Scientist: The target is a MoaD/ThiS family protein from a Planctomycetaceae bacterium: MLVVNLGSMSHITVEFFGIPRERAGTSCVQIEATTLGQVVEQLAGQFPEFANHCFDDNEISTHCLVAVNAIHFTRDLNWKLAPGDTVQFLSADVGG

The starting nanobody, numbered sequentially along its chain: EVQLVESGGGLVQAGESLRLSCAASGSIFNIEWMGWYRQPPGKQREGVAAIEGDGRTYYAESVKGRFAISKANAKNTVYLQMNSLRPEDTAVYYCKVLAGYGSYWGQGTQVTVSS

The predicted pose of the binder on its target:
């Protein structure tokens, strides 16, 4: 009998850095999601102190930057995610 | 305060190679992420390659197999080896470093690839 590990499908690793990490209380979490918006919704429910800092009415606040696979900075909640993608939450840029 | 200095840009012909360097200096205590981003003429800045503190690397699809990112932790320096350059790689290349609670951009280095 073949056992399928459902945790390996649609699996997104969310990583936290800087102030986002402080507020989340962890460096990473695993999320099942197909869009960035689904990640935001789940994180808002799971990490209230992080959400108070990084989200504003389920939008990404000006205090945070978000990257997909470390190279695609975006605020587009419709951004499509593939299995194995990573999402990084960072403090907003310091100065110019 | 963290200061970033990019170097290694220049004018080359298609098919040639360049190696970019970005040295971080100042109040650096925990570099967690370093990356290269580029702004082609008349276009928005786009991600090229990144390396996390644990050594994981990421590449834009357009540069996979041609570009290699690496770092020298003892020197707080990130490198981008750019092989098989094409005219569409022409851009100002910026490094970005996440250190401590801040992220910082370099001032950029011009790469021009002529056919």
């Amino acid at each position: 009998m073949l056992v399928v590990n459902l945790g390996s499908m649609s699996h997104i690793t969310v990583e936290f850095f800087g102030i986002p990490r402080e507020r989340a209380g962890t460096s990473c979490v695993q999320i099942e999601a197909t869009t960035l918006g689904q990640v935001v919704e789940q994180l808002a429910g799971q990490f209230p102190e992080f959400a108070n800092h990084c989200f504003d009415d389920n939008e990404i606040s000006t205090h945070c930057l978000v990257a997909v696979n470390a190279i695609h900075f975006t605020r587009d909640l419709n951004w499509k995610l593939a299995p194995g993608d990573t999402v990084q939450f960072l403090s907003a840029d310091v100065g110019g | 305060e963290v200061q970033l200095v990019e170097s290694g840009g220049g004018l080359v012909q298609a098919g040639e190679s360049l190696r970019l360097s970005c040295a971080a200096s100042g109040s650096i205590f925990n570099i967690e992420w370093m990356g290269w981003y580029r702004q082609p003429p008349g276009k928005q800045r786009e991600g090229v390659a990144a390396i996390e503190g644990d050594g994981r690397t990421y590449y834009a699809e357009s540069v996979k197999g041609r570009f290699a990112i690496s770092k020298a932790n003892a020197k707080n320096t990130v490198y981008l080896q750019m092989n098989s350059l094409r005219p569409e790689d022409t851009a100002v290349y910026y490094c970005k470093v996440l250190a401590g609670y801040g992220s910082y951009w370099g001032q950029g280095t011009q790469v021009t690839v002529s056919s």

Colleague: Nothing here is measured; all structures and effects on binding are model predictions.

Scientist: What does Y to T at position 101, in the nanobody's CDR3, do?

Colleague: It underperforms badly in silico. Y101 rests against target G18 and I19, and with threonine the model cannot place the nanobody reliably. In this version of the loop, the ring's packing seems hard to spare.

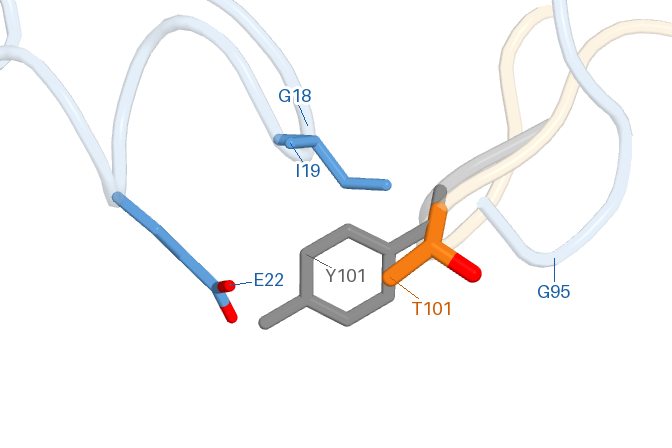
Y to T at position 101 near target G18 and I19, with the old side chain gray, the new orange and target residues blue. These views use one predicted model apiece and draw its polar contacts as dashes; some don't hold up in repeat predictions, and the text doesn't count them.

Scientist: How about E to L at position 32, Y to L at 101 and G to Y at 102?

Colleague: This variant falls far short too. No dependable pose emerges. CDR1's E32 gives up its salt bridge with target R21, Y101 loses its ring, and bulk arrives beside target V94, so the cause is ambiguous.

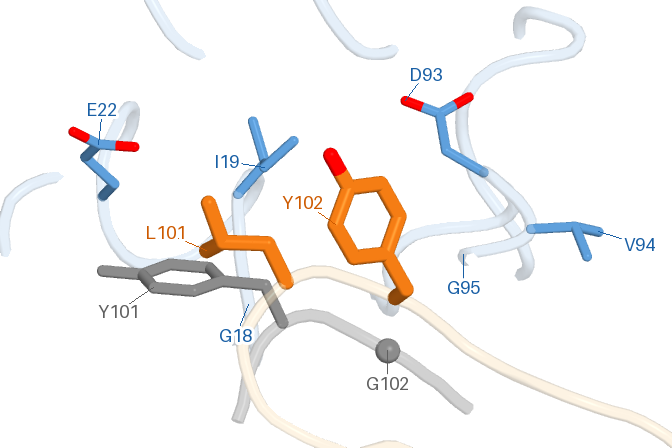
Y to L at 101 and G to Y at 102, with target G18, I19 and V94.

Scientist: And A to I at position 50, E to T at 52 and S to D at 103?

Colleague: They underperform heavily, leaving the complex uncertain. Binder S103 hydrogen-bonds to target D93, which an aspartate might repel, but either CDR2 mutation could also be responsible.

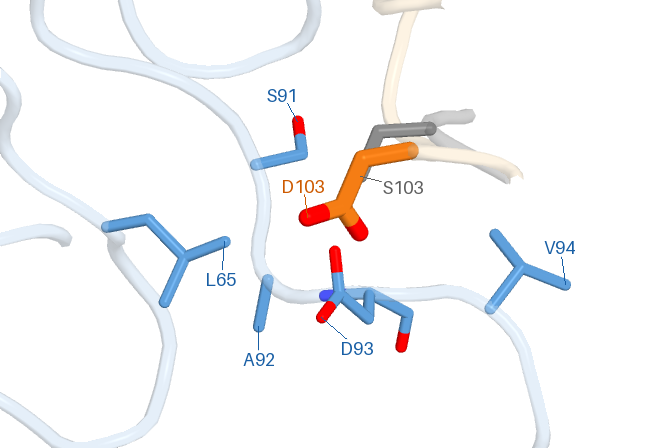
S to D at 103, overlaid on the earlier pose near target D93 and V94.

Scientist: What about L to I at position 98, Y to I at 101 and S to T at 103?

Colleague: Another large drop in silico, with no trustworthy pose. The original residues meet target F17 and L90, G18 and I19, and D93 and V94, respectively. All the replacements branch close to the backbone, which may cramp CDR3.

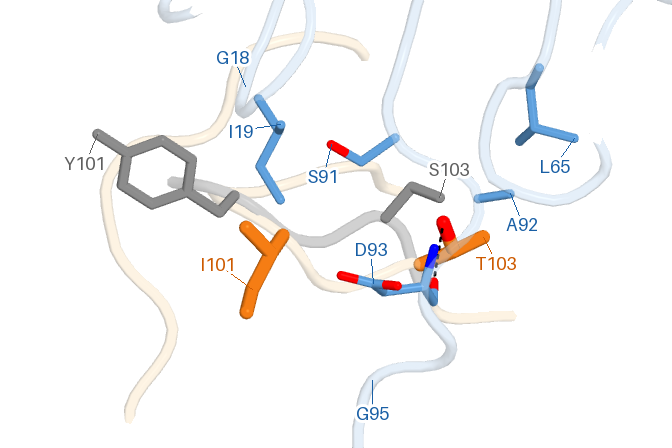
S to T at 103 and Y to I at 101, with target G18, I19 and D93.

Scientist: Take E to D at position 52 alone.

Colleague: It greatly underperforms the reference. The negative charge stays near target E15. Binder E32, W33 and A50 lose packing on target F17, A67 and A70, respectively, though hydrogen bonds form to the target backbone at G18 and S91. The contacts don't readily explain so large a loss.

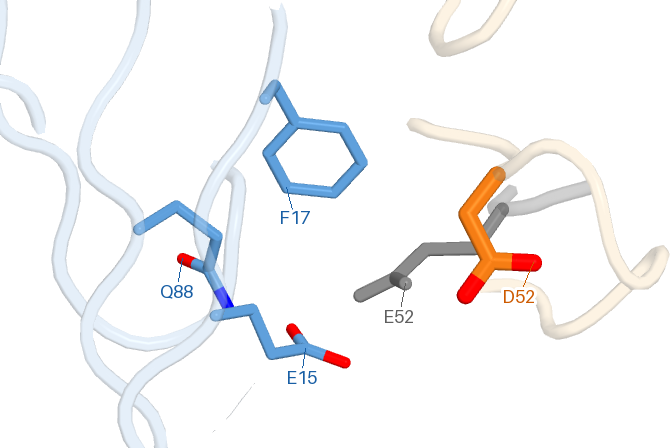
E to D at 52, beside target E15 and F17.

Scientist: And E to L at position 32 by itself?

Colleague: That suffices to underperform severely. The model finds no convincing arrangement. Leucine could plausibly still lie against target F17 but cannot pair with R21, suggesting that the salt bridge matters.

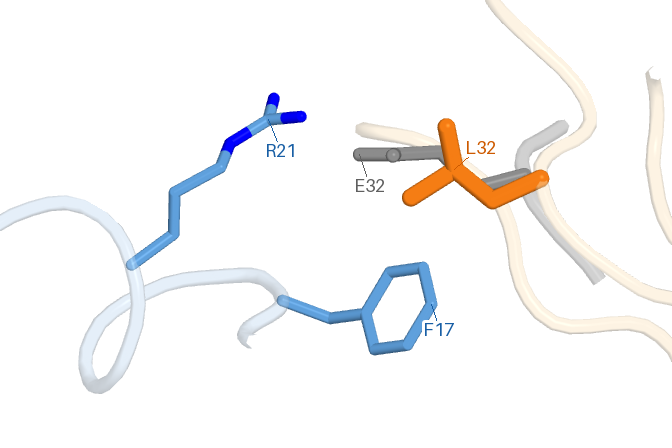
E to L at 32, with target F17 and R21.

Scientist: What happens with W to M at position 33, Y to H at 58 and Y to Q at 101?

Colleague: The variant does far worse in silico. In CDR1, W33 covers target A67, A70, F73, Q88 and L90, whereas methionine reaches only A70. Binder Q101 finds no lasting partner, while H58 keeps its packing and hydrogen-bonds to target N69's backbone. Lost aromatic surface is a likely cause.

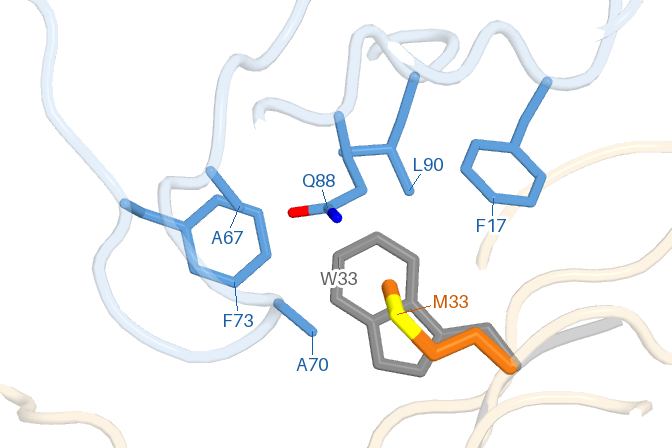
W to M at 33, facing target A67, A70, F73, Q88 and L90.

Scientist: Consider A to F at position 50, R to H at 56 and L to Y at 98.

Colleague: That combination underperforms by a wide margin and yields no reliable pose. It removes binder R56, the salt-bridge partner of target E15, and puts rings where smaller residues meet target A70, F17 and L90. Crowding or lost charge could explain it.

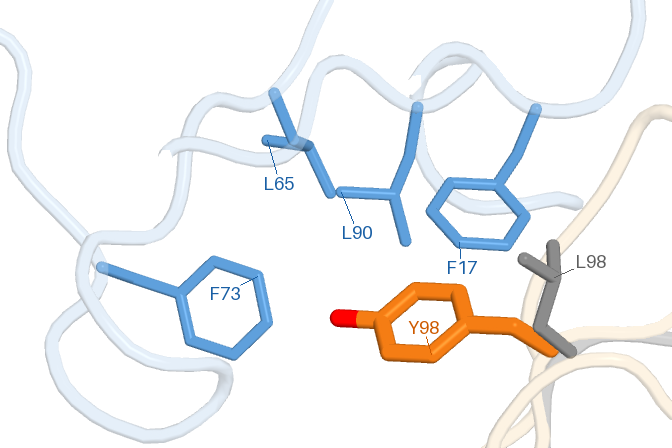
L to Y at 98, overlaid on the earlier pose near target F17 and L90.

Scientist: How do E to M at position 52, Y to L at 101 and G to M at 102 fare?

Colleague: They outperform in silico, and this variant becomes the reference. Binder M52 removes the like charge near target E15 and packs against F17. L101 contacts target G18 and E22, with a backbone hydrogen bond to S91, and M102 rests on target V94, which glycine only grazed. Framework G47 also gains a backbone bond to target I71. Less repulsion and more nonpolar contact probably help, but no mutation can claim sole credit.

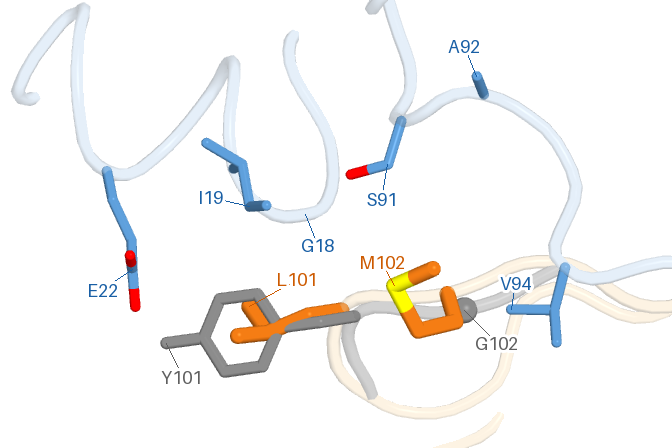
Y to L at 101 and G to M at 102, with target G18, E22, S91 and V94.

Scientist: What about K to F at position 96, at the base of CDR3?

Colleague: It outperforms the reference and replaces it. The lysine lay against target F73 and formed a salt bridge with D93; the phenylalanine packs on L90 instead. Binder S103 trades its bond to target D93 for a backbone bond with G95, and L101 loses its bond to target S91. This largely nonpolar patch apparently suits a ring better than a partly buried charge.

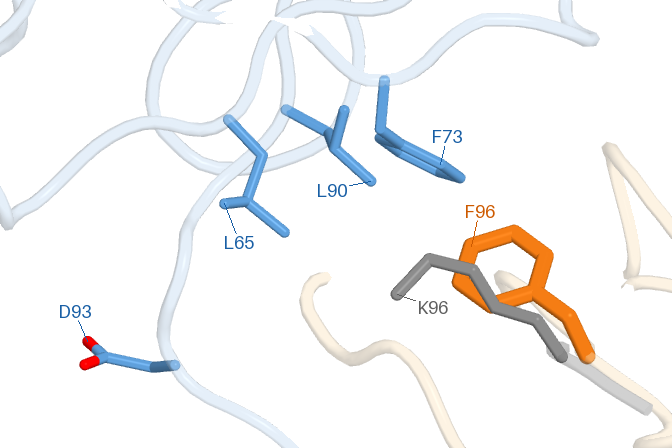
K to F at 96, among target F73, L90 and D93.

Scientist: Now Y to T at position 59, L to V at 101 and S to N at 103?

Colleague: They perform about level, so the reference stays. Binder position 59 still only brushes target I71, and V101 keeps the contact with target G18. N103 adds hydrogen bonds to the target backbone at S91 and D93, without a net benefit.

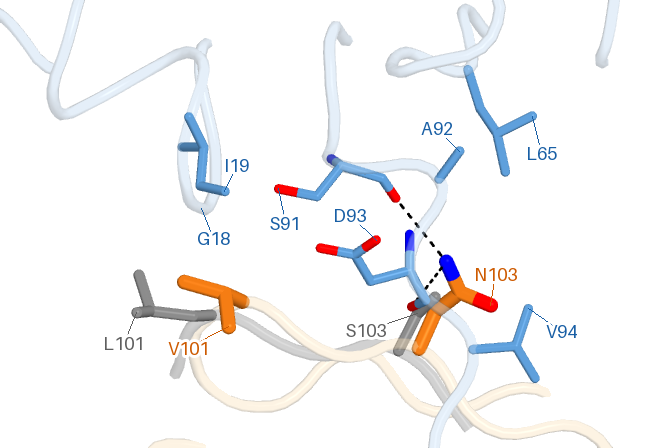
S to N at 103 and L to V at 101, with target G18, S91 and D93.

Scientist: And L to K at position 101?

Colleague: Essentially a tie in silico, and leucine stays. Lysine retains the packing on target G18 and adds a salt bridge with E22, perhaps worth little because water competes for both charges.

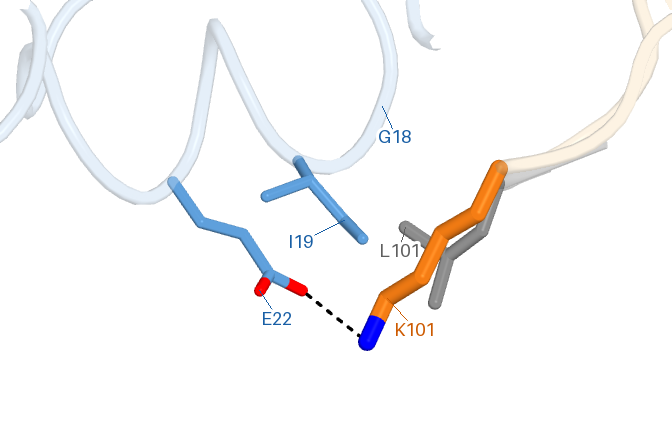
L to K at 101, near target G18 and E22.

Scientist: What of Y to F at position 58, L to F at 98 and S to D at 103?

Colleague: This variant underperforms. Without the hydroxyl, binder F58 loses the reference's hydrogen bond to target T86. F98 keeps leucine's partners, while D103 loses the backbone bond to target G95 and sits near the like-charged D93. Repulsion is a plausible contributor.

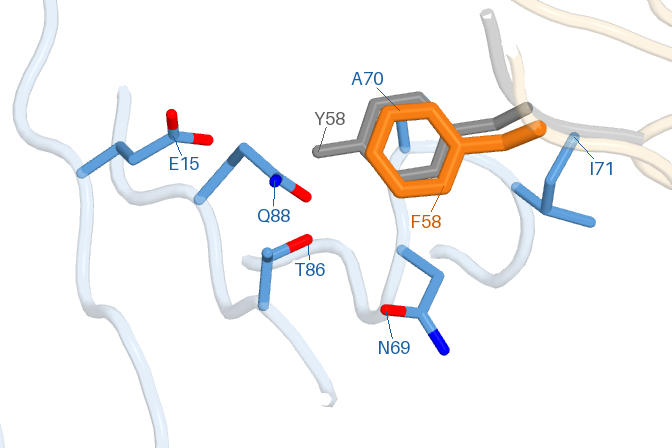
Y to F at 58, with target N69, A70, I71 and T86.

Scientist: How does M to R at position 102 compare?

Colleague: It matches the reference and isn't kept. Methionine lies along target D93, V94 and G95, while arginine holds no steady contact, so that packing appears dispensable here.

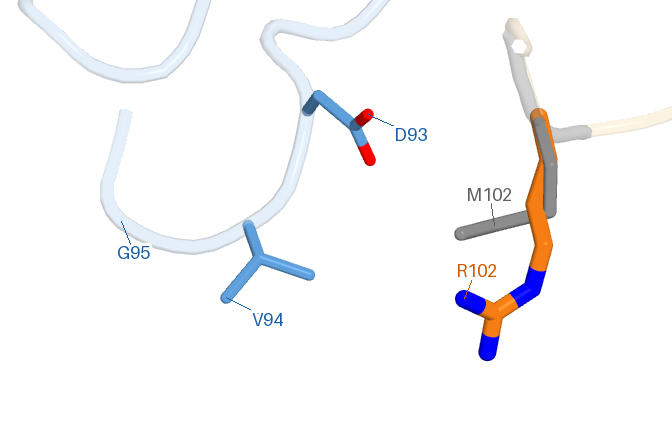
M to R at 102, beside target D93, V94 and G95.

Scientist: Suppose we take W to T at position 33, Y to S at 58 and L to I at 98.

Colleague: Together they underperform drastically. Binder T33 keeps only target F17, S58 scarcely reaches the N69 to I71 stretch, and I98 loses F17. The nanobody shifts, and its framework Y37 comes away from target A70, I71 and F73. The smaller residues probably leave too little to seat it.

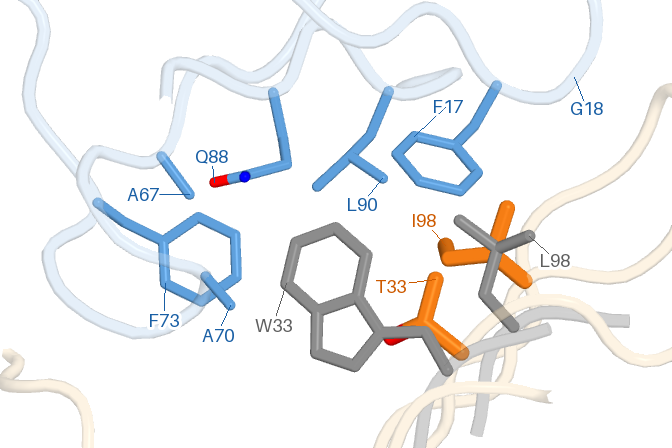
W to T at 33 and L to I at 98, with target F17, F73 and L90.

Scientist: And Y to H at position 58 alone?

Colleague: Little changes in silico, and tyrosine stays. Histidine still covers target N69, A70 and I71, exchanging the T86 hydrogen bond for one to N69's backbone. Either polar ring seems adequate.

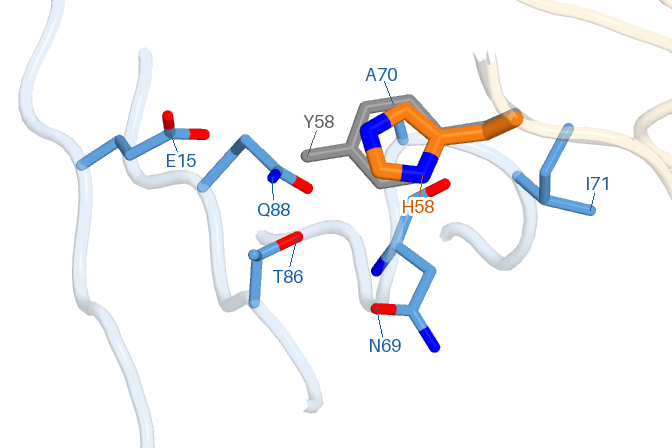
Y to H at 58, with target N69, A70, I71 and T86.

Scientist: What comes of Y to W at position 58, L to H at 98 and L to H at 101?

Colleague: The variant underperforms the reference. Binder W58 packs on target T86 instead of hydrogen-bonding to it, while both histidines keep the old partners and bond to target S91. The contacts offer no clear explanation, though polar H98 may suit target F17 and L90 poorly.

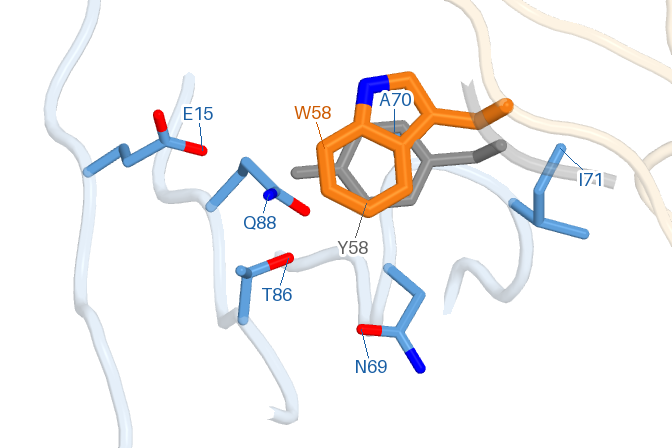
Y to W at 58, near target N69, I71 and T86.

Scientist: How about L to I at position 98, M to R at 102 and S to T at 103?

Colleague: In silico they underperform sharply. Binder I98 loses target F17, R102 only skims D93, and T103 loses the backbone bond with G95. Binder Y37 also parts from target A70 and I71. Since R102 alone is tolerated, suspicion falls on the branched residues or the combination.

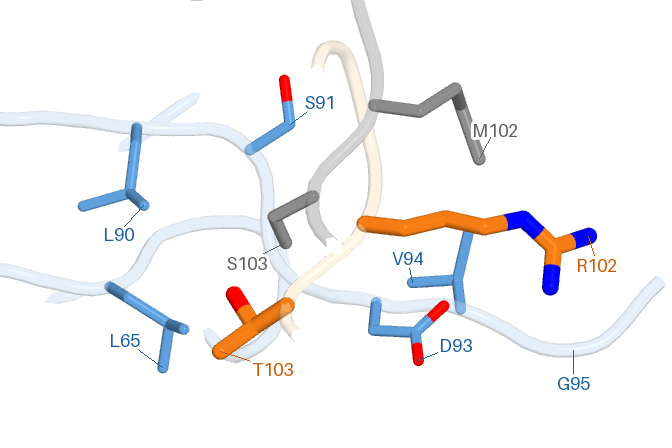
S to T at 103 and M to R at 102, with target D93, V94 and G95.

Scientist: And E to K at position 32, A to D at 50 and Y to E at 59?

Colleague: They land far below the reference, with no credible pose. Binder K32 would face target R21 with a like charge, while the new acids sit near nonpolar target A70 and I71. Any of them could contribute.

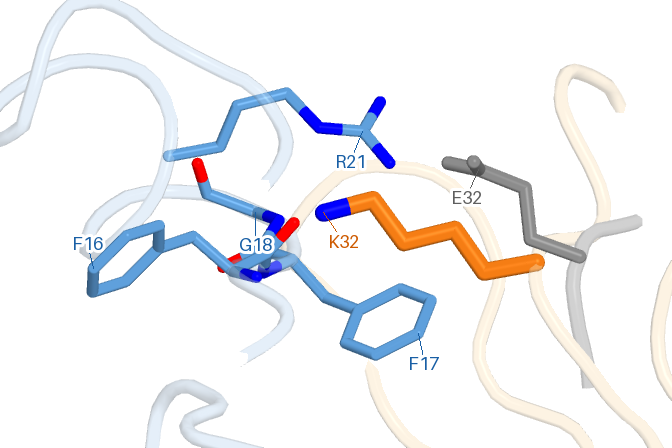
E to K at 32, overlaid on the earlier pose near target F17 and R21.

Scientist: Which design comes out best overall?

Colleague: The one carrying M52, F96, L101 and M102, which far outperforms the start in silico and has a confidently predicted interface: EVQLVESGGGLVQAGESLRLSCAASGSIFNIEWMGWYRQPPGKQREGVAAIMGDGRTYYAESVKGRFAISKANAKNTVYLQMNSLRPEDTAVYYCFVLAGLMSYWGQGTQVTVSS

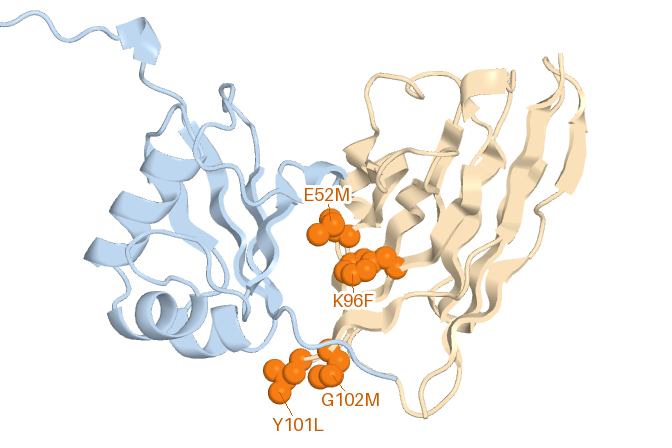
The final complex, with the target pale blue, the binder pale orange and side chains that differ from the start as orange spheres.

Scientist: So what does this target want from a binder?

Colleague: The predictions favor broad nonpolar coverage of target F17, F73 and L90, supplied by binder W33, F96 and L98. They favor an acid at binder position 32 for target R21, and an uncharged residue such as methionine at 52 near target E15. Binder R56 pairs with E15, though its contribution is never isolated. Along target N69 to I71, the best design uses Y37, the backbone of G47 and a polar ring at 58, where tyrosine or histidine serves.

In that design, positions 101 and 102 tolerate some variety, and extra polar contacts don't guarantee tighter predicted binding. The predictions argue against removing the acid at 32 or shortening the one at 52. On evidence from combined mutations only, they also disfavor shrinking W33, isoleucine at 98, and threonine or aspartate at 103.